Substitutions in an antibody Fv against a bacterial nucleotidyl transferase domain protein

The target is a bacterial polymerase nucleotidyl transferase domain-containing protein.

Target sequence: MKTTQTLILEYLSDKKSEFGQKYYINKFGLFGSFARNEQTKNSDIDIIYILEKGKKITYFELFELEKILEKRFNRKIELINFKYLNPIIKYKSLKDIIYV

Starting Fv, numbered sequentially along each of its chains, VH and VL: VH: DVQLQESGPSLVKPSQTLSLTCSVTGDYISNKLWSWIRKFPGNRLEYMGYVMDTGDTDYNPSLKSRISITRDTSKNQYYLDLNSVTTEDTATYYCANINRGYWGQGTLVTVSA VL: DIVLTQSPATLSVTPGNSVSLSCRASQSIEDFLHWYQQKSHESPRLLIKYADMLESGIPSRFRGRGRGTRFRLSINSVETEDFGMYFCQQVYSNLSTFGGGTKLEIK

Modelled complex:
Amino acid sequence: MKTTQTLILEYLSDKKSEFGQKYYINKFGLFGSFARNEQTKNSDIDIIYILEKGKKITYFELFELEKILEKRFNRKIELINFKYLNPIIKYKSLKDIIYV
Amino acid sequence: DVQLQESGPSLVKPSQTLSLTCSVTGDYISNKLWSWIRKFPGNRLEYMGYVMDTGDTDYNPSLKSRISITRDTSKNQYYLDLNSVTTEDTATYYCANINRGYWGQGTLVTVSA
Amino acid sequence: DIVLTQSPATLSVTPGNSVSLSCRASQSIEDFLHWYQQKSHESPRLLIKYADMLESGIPSRFRGRGRGTRFRLSINSVETEDFGMYFCQQVYSNLSTFGGGTKLEIK
């Protein structure tokens, strides 16, 4: 039986080049309950992203990426810009992030 | 468990500035896009604008330069300032994260002489 | 601005019957459309994201469909808790807009 964590990581890995070129994303990481295998049926999928230096993601691009991921996994996605992640959470959570 | 709560005056006089605070618990405003939306008498909803995790904002053209949306990440709050109000600004004001479906309970603000 | 036109303005239905609510966009918004329910004295409740994605906790009797300029919300076998206002919202442009709403009321 394939875990949802594995499915998410495989998809992000497969799409890394495409999303990197379109949205200027250098890195994706799985974060939160799915990264810790503590998710429930109703858990949101938390994904951090790191932008290429000097690049920005727009309002429309963020909604577009959210839509793609939410339709793929039929579940709420929270996209979190690593640069703006709360410093206390960032410090406590670094070891739990699974990068692709 | 994310909760949003609006606070501020319920009565504002014409020509004054309407100032509202949204307090967010259970999530961090620095991570997301946060909006102000109002509902007029007669059930018409108007999207007023947003502030992003970058600090970038965009505002409904109908509000022109009267509106400002700001944030204080240390307090986990974001704010609405609406200048030069008239009675037509009487509405229930909501703070919201529309992508996650989180809305505050709403606060009725009446603009009256 | 992208104008969303909802119809009908009011829809009267007997519980147990099915209904369909319309939202039409002034230009293509692809599937960047959300549906909300708002009951009296409550905040809007997100029902459907991106035209057809049912939100967690929303009953399966709600179904969204559409793409481009024409969208519909269907409620199969309306229940008494379903009465209230329904709004569509586009999230295609930098600034979102809402439809004027459809009031669903008991016949």

Every structure and binding outcome here is computed, and none has been measured.

The first mutant, VL D31W in CDR-L1, is a far poorer predicted binder than the starting design, which remains the template, the best design so far. VL D31 lies against target K67 and forms salt bridges with that lysine and with target K71. With tryptophan in its place, the Fv cannot be positioned reliably on the target, so there are no new contacts to read. A reasonable inference is that these lysines favor a compact, negatively charged partner, which a large neutral ring cannot replace.

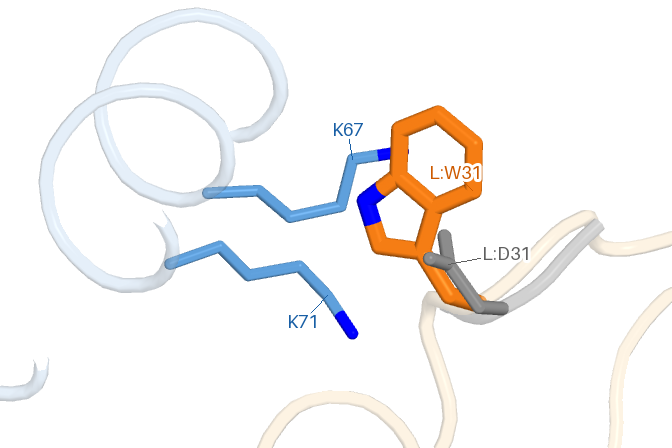
VL D31W is overlaid on the template's pose, with the old side chain in gray, the new one in orange, and target K67 and K71 in blue. Here and below, any dashes link polar atoms that lie close in one sampled model; the description keeps to bonds found in a majority of the models.

With VH T54N, in CDR-H2, predicted binding is stronger, and this mutant becomes the template. Threonine and asparagine both rest against target Y84. Elsewhere, VH S30 gives up its hydrogen bond to the backbone of target Y84, and VL F32 loses contact with target F63, so the contacts do not explain the gain. Threonine branches close to the backbone and restricts the shapes a loop can take, and removing that restriction may suit this loop.

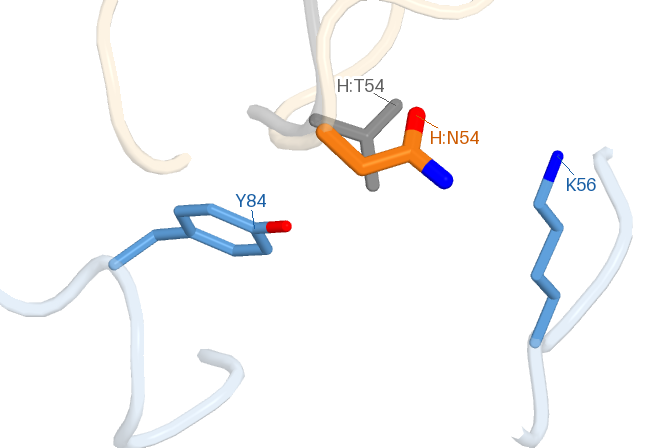
VH T54N is shown with target K56 and Y84.

VH R100Q, in CDR-H3, is expected to hurt badly and is not kept. The arginine forms salt bridges with target D44 and E78. Glutamine instead hydrogen bonds to target E66 and the backbone of target I77, and it leans on target K76, to which its own backbone makes a hydrogen bond. The Fv shifts as well, separating VH Y28 from target N86 and VH N31 from target I80, and breaking the salt bridge between VH K32 and target E78. The positive charge seems to help hold VH in place over these acidic residues, a job the new hydrogen bonds do not take over.

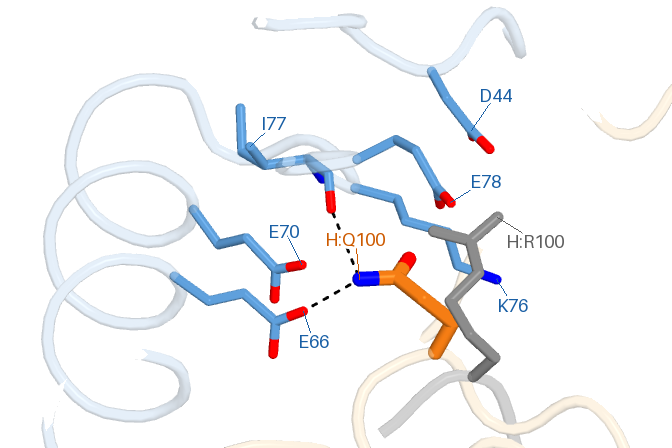
VH R100Q is shown among target D44, E66, E70, K76, I77 and E78.

Back in CDR-L1, VL D31P is computed to be highly unfavorable, and the template stands. Proline cannot make the aspartate's salt bridges to target K67 and K71, and no dependable arrangement of the complex emerges. Its ring may also distort the loop. Still, side chains as different as proline and tryptophan both fare poorly here, which points to the missing negative charge as the simplest shared cause.

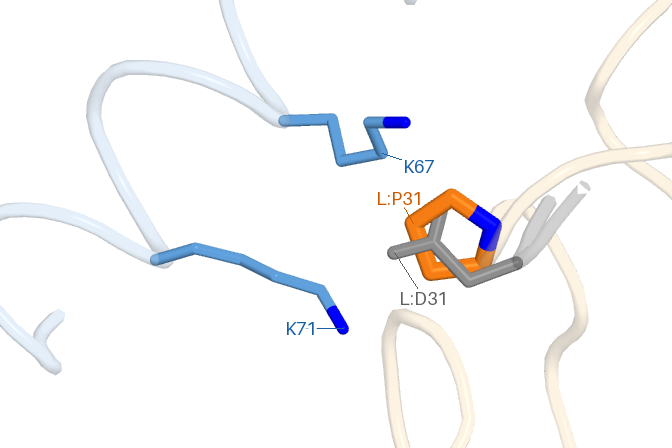
VL D31P is overlaid on the template's pose beside target K67 and K71.

The CDR-H3 substitution VH N99Q is predicted to be helpful and joins VH T54N in the template. Asparagine touches target F63 and E66 and hydrogen bonds to the glutamate. Glutamine, longer by a methylene group, leaves E66 and settles against target L62 and F63. VL F32 also regains its contact with target F63, while VH R100 loses its salt bridge to target E78. Better coverage of the hydrophobic face of this target helix appears to be worth more than the polar contacts given up.

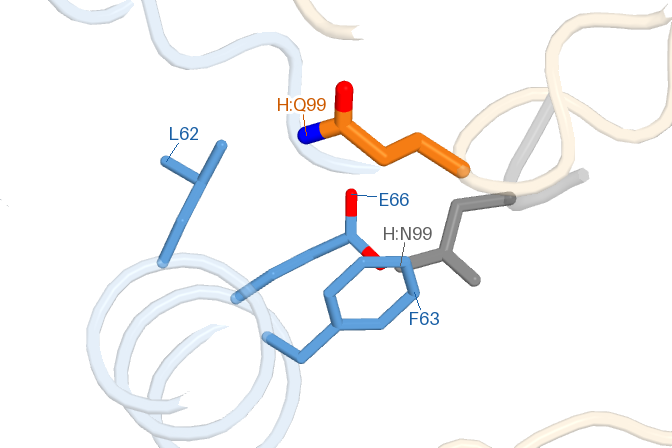
VH N99Q is shown with target L62, F63 and E66.

VL D52N, in CDR-L2, leaves predicted binding about the same, so the template keeps its aspartate. A salt bridge to target K71 becomes a hydrogen bond to the same residue. Asparagine has nearly the shape of aspartate without the charge, and here that seems sufficient, perhaps because VL D31 still offers the lysine an acidic partner.

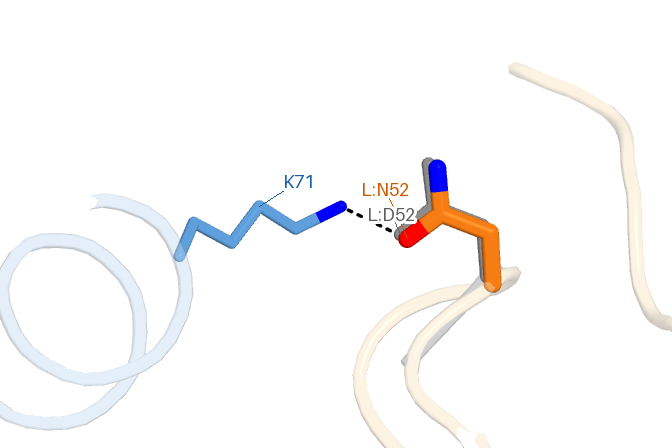
VL D52N is shown next to target K71.

In the same loop, VL S56G is predicted to be harmless, but it brings no gain and is not carried forward. Serine only grazes target N42, and glycine makes no lasting contact with the target. At this edge of the interface, the side chain probably has little to contribute.

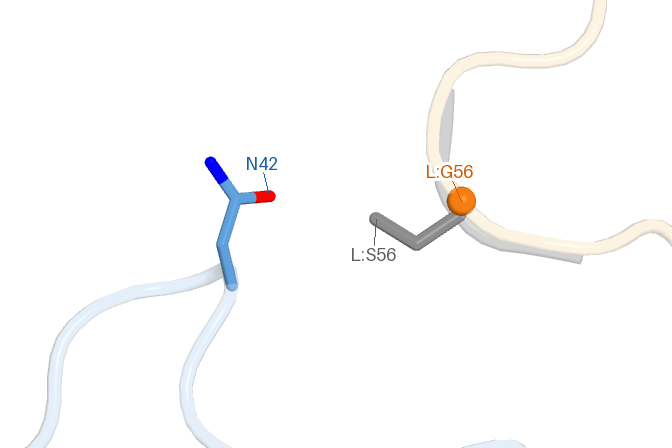
VL S56G is shown with target N42.

Predicted binding is much weaker with VH I98Y, in CDR-H3, and the mutant is set aside. Isoleucine presses against target F63, whereas the larger tyrosine finds no consistent partner on the target. Its neighbor VH Q99 also loses contact with target L62. The salt bridge from VH R100 to target E78 returns, but does not make up the difference. The likely lesson is that shape matters beside F63: a branched aliphatic group fits where a long, rigid ring does not.

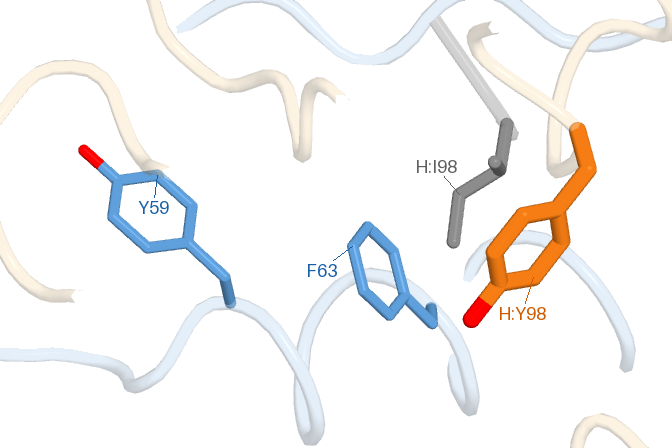
VH I98Y is shown with target Y59 and F63.

VH L33Y, in CDR-H1, is computed to be neutral, and leucine stays in the template. Tyrosine preserves the leucine's contact with target Y59 and extends to target L62. In addition, VH Q99 comes against target E66 and VL N94 hydrogen bonds to the backbone of target F60, although VL F32 loses touch with target F63. These changes may cancel out. There seems to be room for a ring at this position, but the added contacts bring no predicted advantage.

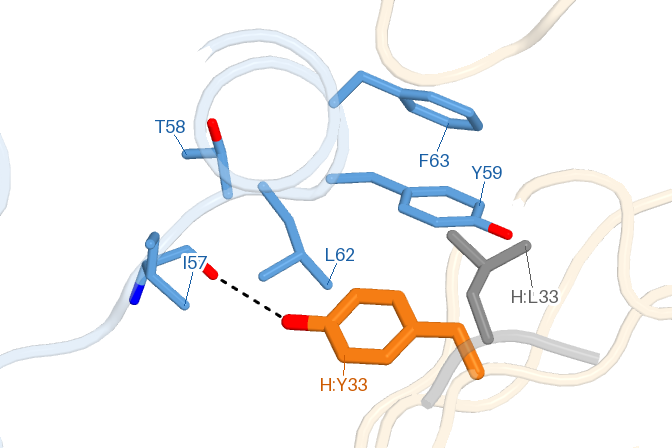
VH L33Y is shown among target I57, T58, Y59, L62 and F63.

The mutant VL S93G, in CDR-L3, is a better predicted binder and becomes the template, with VH T54N and VH N99Q retained. Serine and glycine alike only brush target Y59, so the position's own contacts do not account for the result. The differences lie elsewhere: the backbone of VL S96 now hydrogen bonds to target Y59, and VH M52 meets target T58. Glycine permits backbone angles that other residues resist, and it may let the loop settle more comfortably against this stretch of the target.

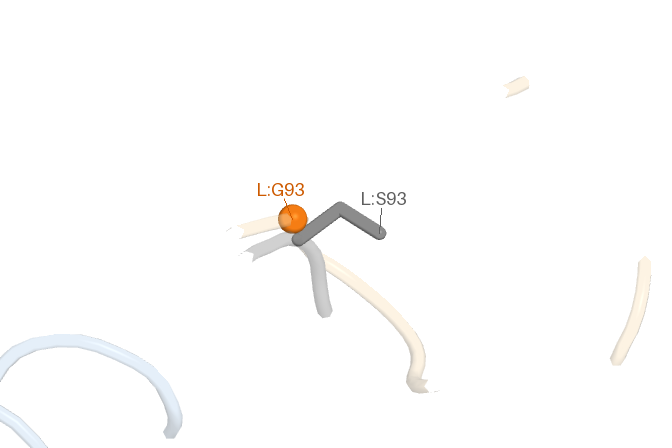
VL S93G is shown in close-up, with no target residue near enough to be drawn.

VL F32Q, in CDR-L1, is predicted to be very harmful and is dropped. The phenylalanine lies along a target helix, touching F60, F63, E64 and K67. With glutamine, the placement of the Fv is too uncertain for its contacts to be described. A flat, nonpolar ring suits both the target's phenylalanines and the hydrocarbon stems of its charged side chains, and a flexible amide is presumably a poor substitute.

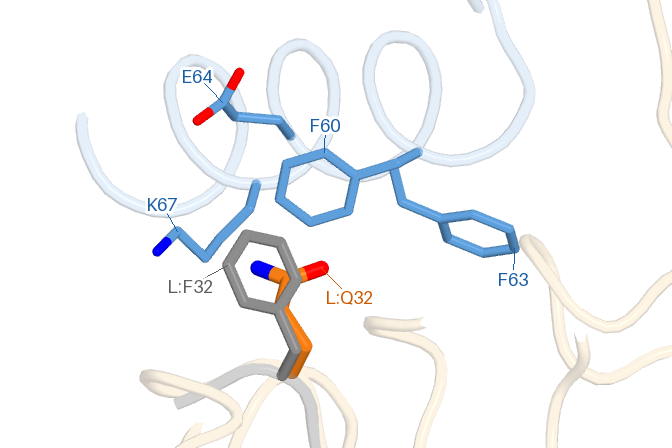
VL F32Q is overlaid on the template's pose with target F60, F63, E64 and K67.

Introducing VL S96R into CDR-L3 makes predicted binding far weaker, so serine is retained. The arginine rests against target Y59, but the backbone hydrogen bond to that residue is gone. VH M52 parts from target T58 and VH Q99 from target L62. Meanwhile, VH Q99 picks up target E66, VH R100 leans on target K76, and VL Y50 trades its packing against target E66 for target F63. The long, charged side chain probably crowds the area around Y59, undoing contacts that arrived with VH N99Q and VL S93G.

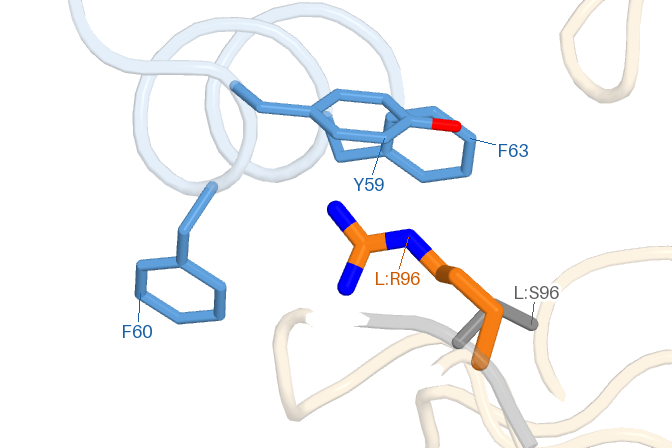
VL S96R is shown with target Y59, F60 and F63.

VL Y50K, in CDR-L2, is expected to hurt a great deal, and the template is unchanged. The tyrosine sits against target E66 and K67 and hydrogen bonds to E66 and to the backbone of target F63, while its own backbone bonds to target K71. The lysine mutant yields no trustworthy model of the complex. Although lysine could in principle pair with E66, it lacks the ring and hydroxyl, and it would bring positive charge close to K67 and K71. Either effect could be responsible.

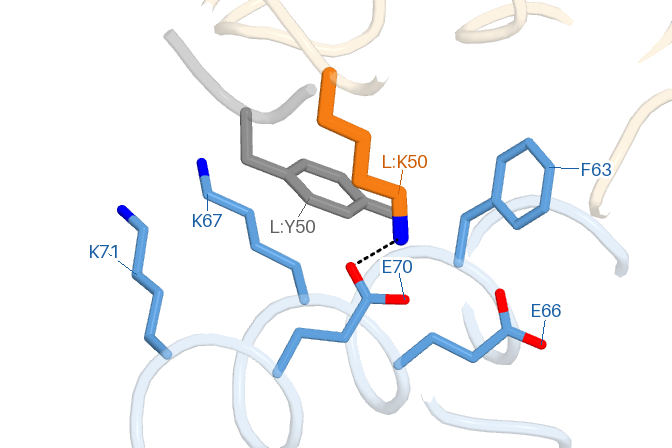
VL Y50K is shown with target F63, E66, K67, E70 and K71.

VH N54G, in CDR-H2, is expected neither to help nor to hurt, and asparagine stays. The asparagine's contact with target Y84 fades to a glancing one with glycine. At the same time, VH N31 comes against target N81 and hydrogen bonds to the backbones of target N81 and Y84, which may compensate. Since glycine roughly matches asparagine, and asparagine improves on threonine, freedom in the loop may matter more here than side-chain contact with Y84.

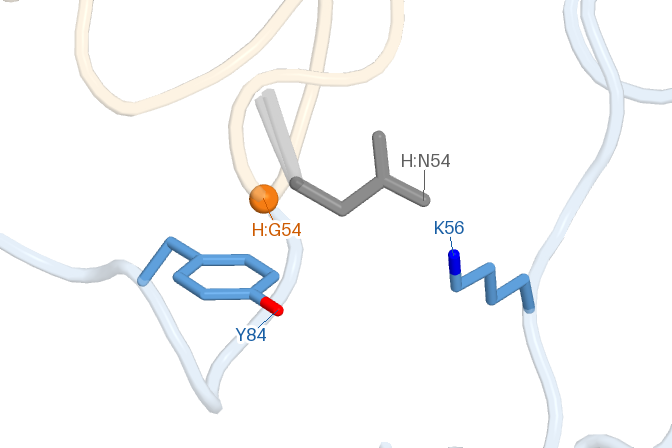
VH N54G is shown with target K56 and Y84.

With VH N31S, in CDR-H1, predicted binding is essentially unchanged, and the substitution is not adopted. Asparagine lies against target I80, while the shorter serine only skims target I80 and Y84. Elsewhere, VH Q99 gains contact with target E66 and hydrogen bonds to it. Either the contact with I80 is worth little, as might be expected of a polar group beside a hydrocarbon, or the change at E66 offsets its loss.

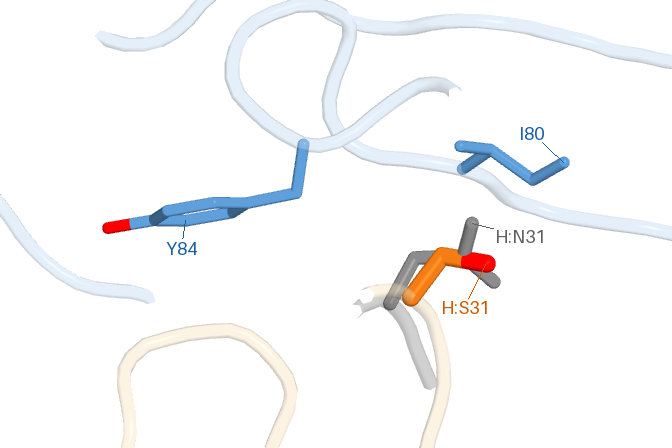
VH N31S is shown with target I80 and Y84.

The best design overall is VH T54N + VH N99Q + VL S93G. It is a far better predicted binder than the starting Fv, and its interface is modelled with confidence.

Final sequence: VH: DVQLQESGPSLVKPSQTLSLTCSVTGDYISNKLWSWIRKFPGNRLEYMGYVMDNGDTDYNPSLKSRISITRDTSKNQYYLDLNSVTTEDTATYYCANIQRGYWGQGTLVTVSA VL: DIVLTQSPATLSVTPGNSVSLSCRASQSIEDFLHWYQQKSHESPRLLIKYADMLESGIPSRFRGRGRGTRFRLSINSVETEDFGMYFCQQVYGNLSTFGGGTKLEIK

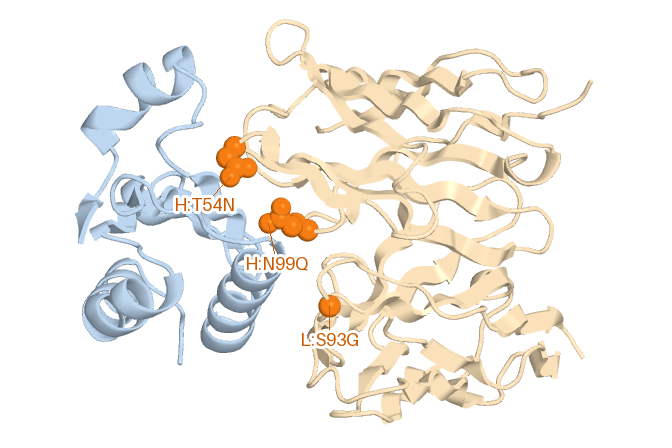
The whole final complex is shown with the target in pale blue, the binder in pale orange, and the side chains that differ from the start as orange spheres.

The predictions favor a binder that fits closely over the hydrophobic patch formed by target Y59, F60, L62 and F63. That means an aromatic ring at VL 32, a compact hydrophobic side chain such as isoleucine at VH 98, and glutamine in preference to asparagine at VH 99, with either leucine or tyrosine at VH 33. Near target Y59 they favor small residues in CDR-L3, namely glycine at VL 93 and serine at VL 96. Beside target Y84, asparagine is preferred to threonine at VH 54, and glycine does about as well as asparagine.

Around that patch, the predictions favor matched charges and hydrogen bonds: aspartate at VL 31 for target K67 and K71, arginine at VH 100 for the acidic area at target D44, and tyrosine at VL 50 against target E66 and K67. They are more tolerant at VL 52, VL 56 and VH 31, where the similar or smaller residues tried make little difference. What they disfavor is removing the charge at VL 31 or VH 100, exchanging the rings at VL 32 or VL 50 for flexible polar side chains, and adding bulk at VH 98 or VL 96.